Refining a minibinder against a bacterial PIG-L family deacetylase

The target was a bacterial deacetylase of the PIG-L family, or possibly one domain of it.

Target sequence: MKERARRSNILGGASDDRQETAQPSYNLTFMPKSLLAVLAHPDDESLGVGGTLAKYASEGVEVSLLTATRGDGGRFRGHPVGDPRHPGPAALASIRETELRAAAAVLGVRDVALLDYRDQHLDRANPREAIADIVRHLRRVRPDVVVTFGPDGAYGHPDHVAISQFATAATVAAADSAFALDAAESIREPHTVSKLYYIAWPATRGPRTSRR

The site considered here included helical stretches around target residues P127 and Q165, the loops around P151 and S177, and the strand residue Y198. The binder was a minibinder of 73 residues.

Starting binder sequence: MSKYTKEEMEELLDLIEKLFKESKKDPDSPEIKKYFKEIAEILKKRAPDVEVSLEKFPDEDGKEYDFLFLDFR

All structures and binding effects below were model predictions, and experiments might show something different. Each trial altered the incumbent, the best design so far, and was compared with it. At the outset, the binder could not be placed on the target with confidence.

Trial 1 combined E10->L and E17->A in the binder's first helix. Taken together, they appeared to disfavor predicted binding. Both exchanged an acidic side chain for a nonpolar one, but neither design had a reliable placement, so contacts could not explain the result or divide the blame. The pair was discarded.

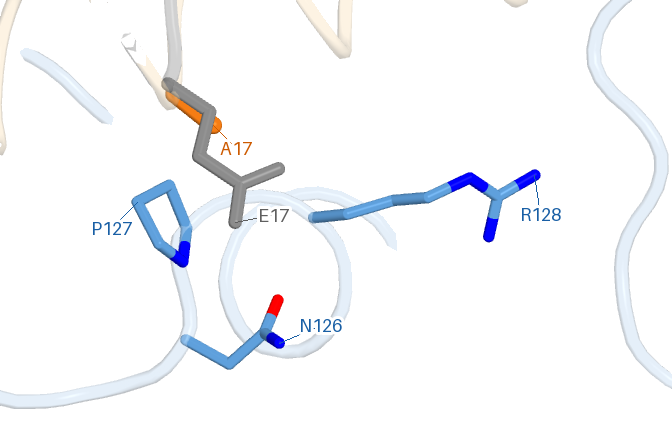
The E17->A replacement near target N126, P127 and R128, with the old side chain gray, the new one orange and target residues blue. In every panel, a dashed line is a polar contact in that particular model; the text counts only contacts that most of the models share.

In trial 2, adding Y4->F to the binder was expected to make binding weaker. This removed a hydroxyl group from a loop near the amino terminus while keeping the aromatic ring. The complex remained too uncertain to show why that mattered, and Y4 stayed.

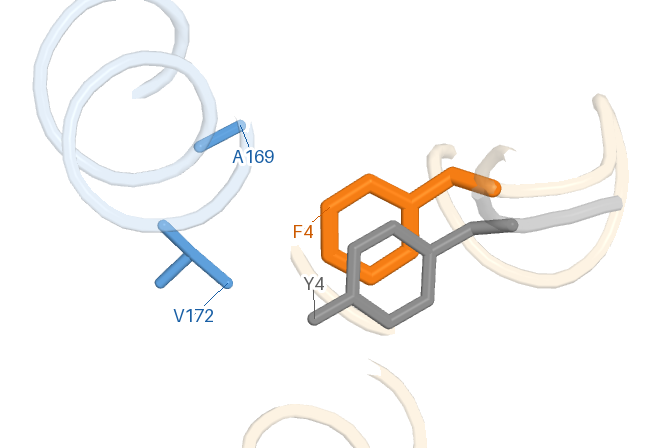
Y4->F near target A169 and V172, with the old binder laid onto the new pose.

For F57->R in trial 3, the predicted binding verdict was unfavorable. A hydrophobic ring in the binder's first strand became a flexible, positively charged side chain. With no dependable contacts for either residue, the cause was unresolved, and F57 was kept.

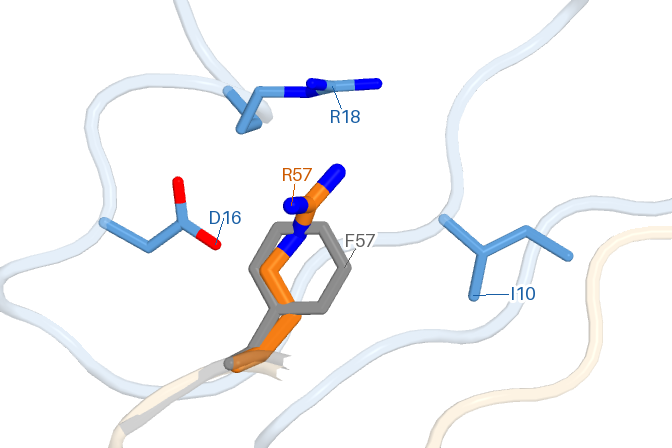
F57->R near target I10, D16 and R18, with the old binder laid onto the new pose.

Trial 4 introduced F67->V, and the binder's computed affinity fell below the incumbent's. Valine generally suits a strand, and this position lay in the binder's second, but it offers much less nonpolar surface than phenylalanine. Neither design docked convincingly enough to test that explanation. The starting design remained the incumbent.

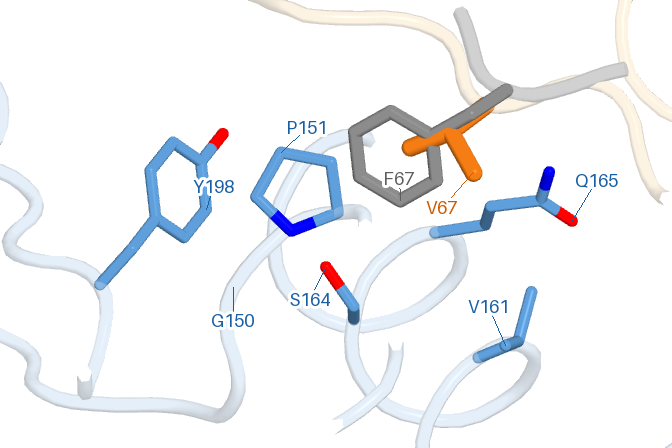
F67->V beside target G150, P151, V161, S164, Q165 and Y198.

According to the structural model, D28->S in trial 5 greatly increased binding. The binder now had a credible placement, yet S28, in a loop, made no consistent contact with the target. The benefit was therefore presumably indirect, perhaps arising from a changed loop shape or the removal of a negative charge. This design became the incumbent.

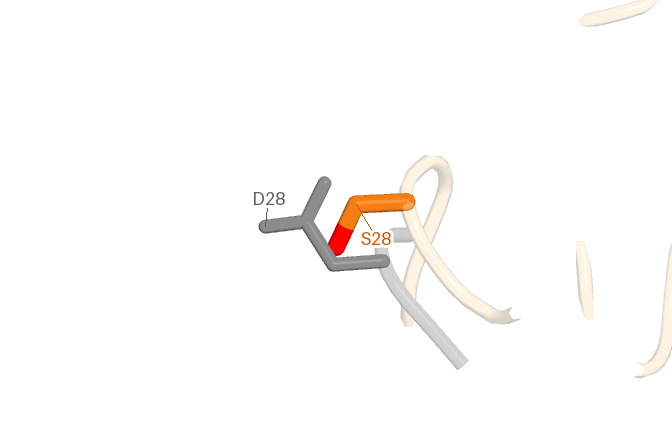
D28->S, with no target residue close enough to be drawn.

Taken on its own, F67->L in trial 6 appeared to disfavor predicted binding strongly. The incumbent's F67 nestled against target P151, S164, Q165 and Y198, whereas the leucine variant could not be reliably placed. Since valine had also fared worse, hydrophobicity alone seemed insufficient, and this patch probably needed the breadth of a flat ring. F67 was retained.

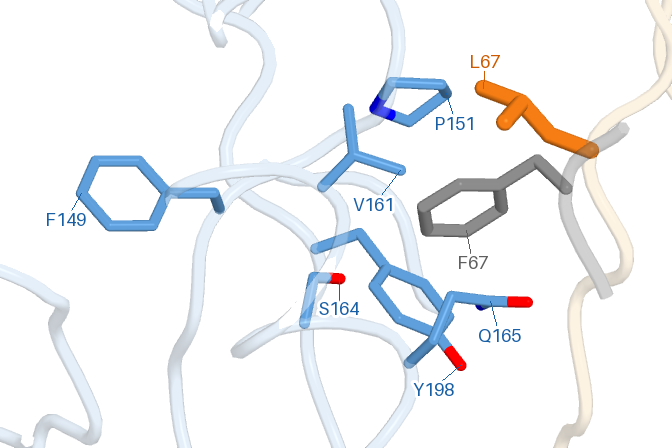
F67->L near target P151, S164, Q165 and Y198, with the variant laid onto the earlier pose.

In trial 7, adding D59->F was expected to make binding much weaker. D59, in the binder's first strand, only grazed target G156, and with phenylalanine the docking became uncertain. So slight a contact did not explain the loss, although a bulky nonpolar ring may have fitted poorly at the interface's edge. The replacement was dropped.

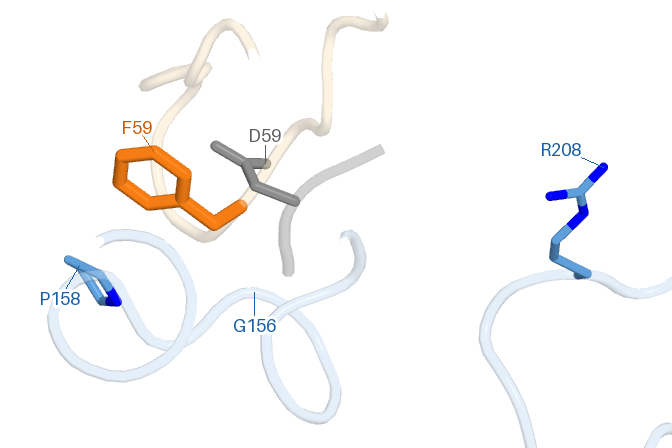
D59->F near target G156, P158 and R208.

Trial 8 examined F72->Y, and the predicted verdict was strongly unfavorable. F72, in the binder's terminal loop, rested against target V172, while the tyrosine variant lacked a trustworthy placement. Valine's side chain offers no hydrogen-bonding partner, so the added hydroxyl may have been costly to accommodate there. The incumbent stood.

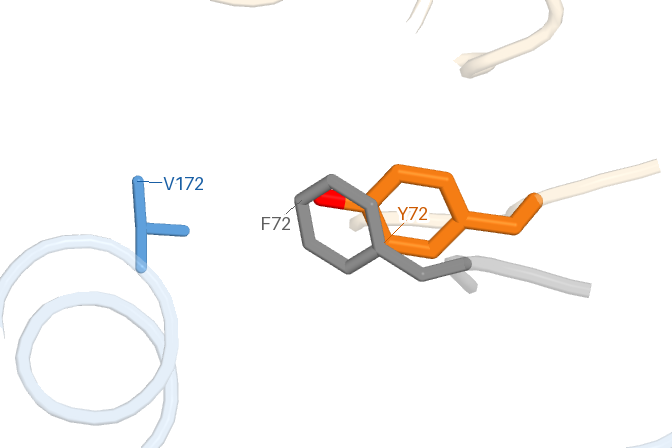
F72->Y beside target V172, with the variant laid onto the earlier pose.

Trial 9 paired M1->S with K24->N, and computed affinity rose relative to the incumbent. At the binder's amino terminus, M1 had merely brushed target A175 and S177, whereas S1 hydrogen-bonded to S177, including backbone to backbone. In the first helix, K24 had lain against target D123 and formed a salt bridge with it, but N24 kept only a faint contact. Binder F67 also gained packing against target G150. Better anchoring of the terminus may have outweighed the lost salt bridge, though neither replacement was tested alone. Both were carried forward.

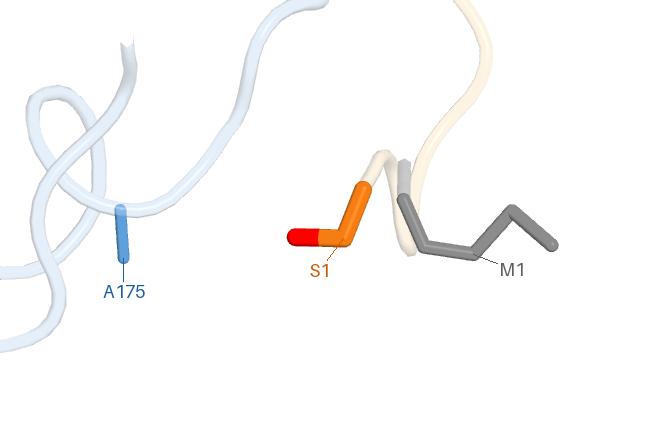
M1->S beside target A175.

According to the model, L19->Q in trial 10 greatly decreased binding. L19, in the binder's first helix, had no persistent target contact, and glutamine reached Q165 only marginally. The binder shifted on the target. Its F20 gained contacts with D123 and A162, but S1 lost its backbone-to-backbone bond with S177, K6 left A178, and M9 left A173. Leucine had plausibly supported the binder's own fold, which a polar side chain could disturb. L19 was kept.

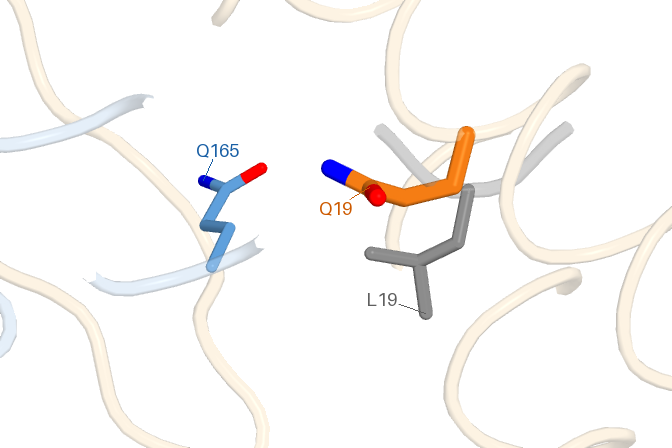
L19->Q near target Q165.

Taken alone, E17->K in trial 11 appeared to disfavor predicted binding sharply. The binder's helical E17 had leaned on target P127, and with lysine the placement became unreliable. Reversing the charge near target R128 may have introduced repulsion. Trial 1, which removed the same negative charge, was consistent with a preference for glutamate, though it had not isolated this position. E17 stayed.

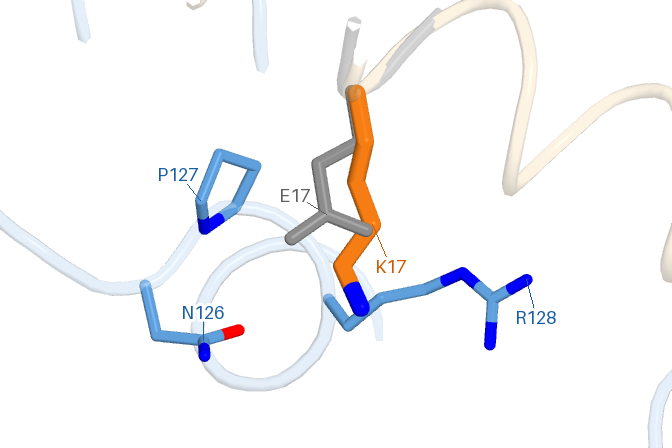
E17->K near target N126, P127 and R128, with the variant laid onto the earlier pose.

In trial 12, adding F57->L was expected to weaken binding greatly. The binder's F57 had lain against target P151, and leucine left no well-defined complex. Aromatic rings often stack favorably on proline, and the setbacks with both arginine and leucine suggested that the ring itself mattered. The incumbent was unchanged.

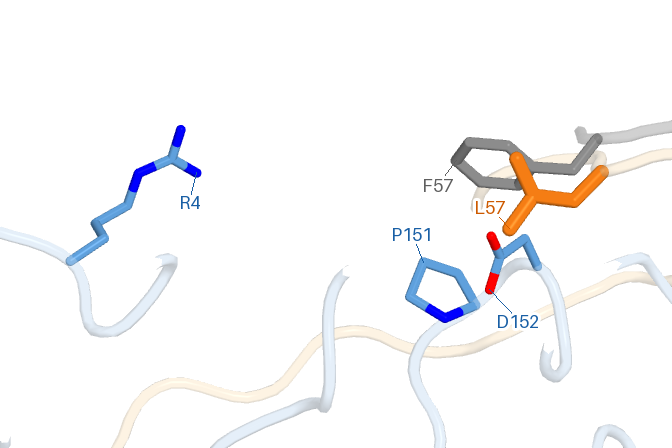
F57->L near target R4, P151 and D152.

For E60->D in trial 13, the predicted verdict was markedly unfavorable. E60, in a binder loop, skimmed target Y155, G156, P158 and R212, while the aspartate variant could not be positioned confidently. The charge was preserved, so reach or loop geometry may have mattered, but such light contacts did not account for so large an effect. E60 was retained.

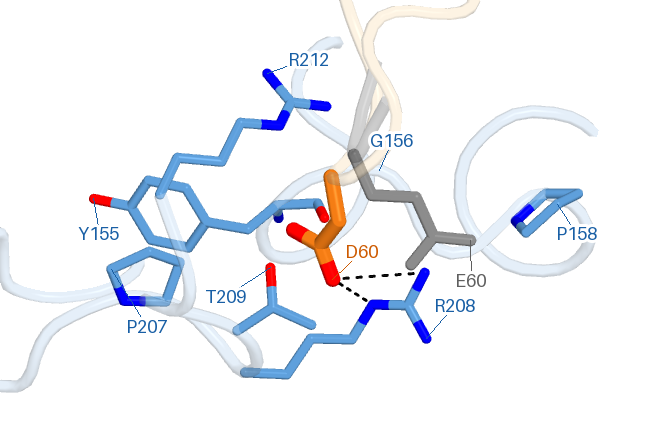
E60->D near target Y155, G156, P158 and R212.

Trial 14 combined N24->S and E51->L, and computed affinity fell relative to the incumbent. Serine, like asparagine, made only glancing contact with target D123. In the binder's first strand, E51 had lightly touched target R7, whereas leucine had no lasting partner. Removing an acid near arginine was a plausible cost, but the replacements could not be judged separately. Neither was adopted.

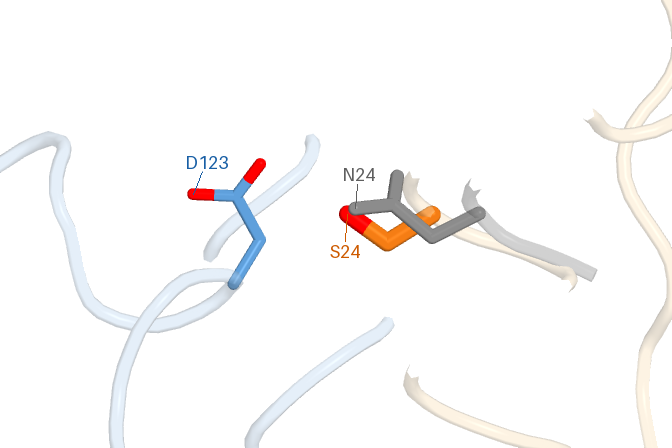
N24->S beside target D123.

According to the model, L70->M in trial 15 increased binding. L70, in the binder's second strand, had contacted target T168 and made a backbone hydrogen bond to N9. M70 gave up that bond but lay across T168, A169 and V172. Its longer, flexible side chain probably followed this largely nonpolar helical surface better. Elsewhere, binder M9 lost contact with A173, E10 lost a backbone hydrogen bond to R128, and F67 left G150. The replacement was kept.

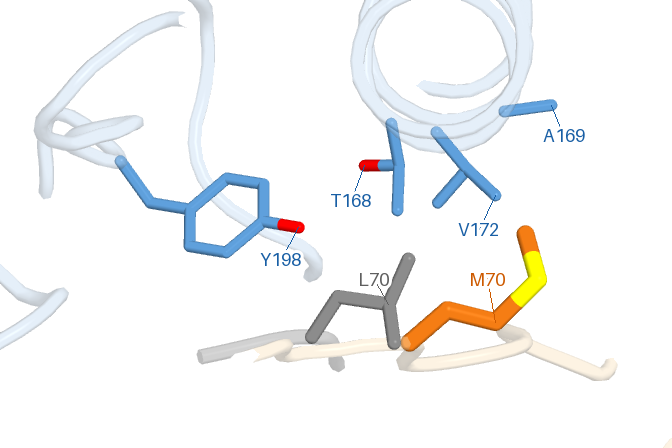
L70->M near target T168, A169, V172 and Y198.

The best design thus carried M1->S, K24->N, D28->S and L70->M. It had a confidently modelled interface and was predicted to bind far better than the start.

Final binder sequence: SSKYTKEEMEELLDLIEKLFKESNKDPSSPEIKKYFKEIAEILKKRAPDVEVSLEKFPDEDGKEYDFLFMDFR

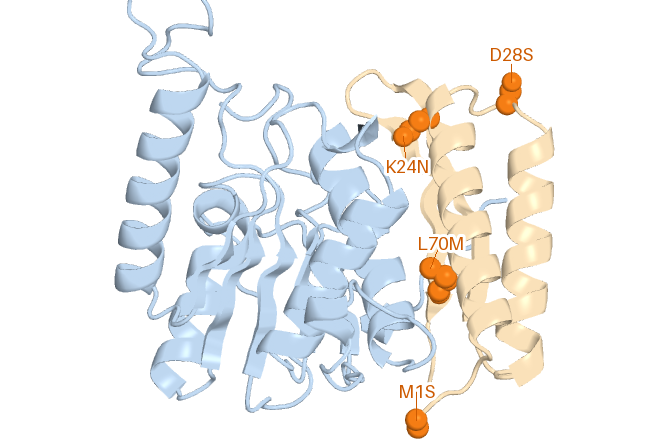
The final complex, with the target pale blue, the binder pale orange and side chains differing from the start shown as orange spheres.

Against this target, the predictions favored a hydrophobic center with polar edges. They preferred phenylalanine at binder positions 57 and 67, against the target's P151 region, and at 72, against V172, with methionine at 70 spanning T168 to V172. In the final model, binder M9, L13, I16, F20 and F69 added nonpolar contact, though none was varied. Around them, binder E10 and E51 formed salt bridges with target R128 and R6, E17 hydrogen-bonded to N126, N24 to the backbone of D123, and the first four residues to D176 and S177.

The predictions also favored serine at binder position 28 and leucine at 19, neither of which steadily touched the target. They argued against smaller aliphatic side chains at 57 or 67, positive charge at 17 or 57, a hydroxyl on the ring at 72, phenylalanine at 59, and shortening the glutamate at 60.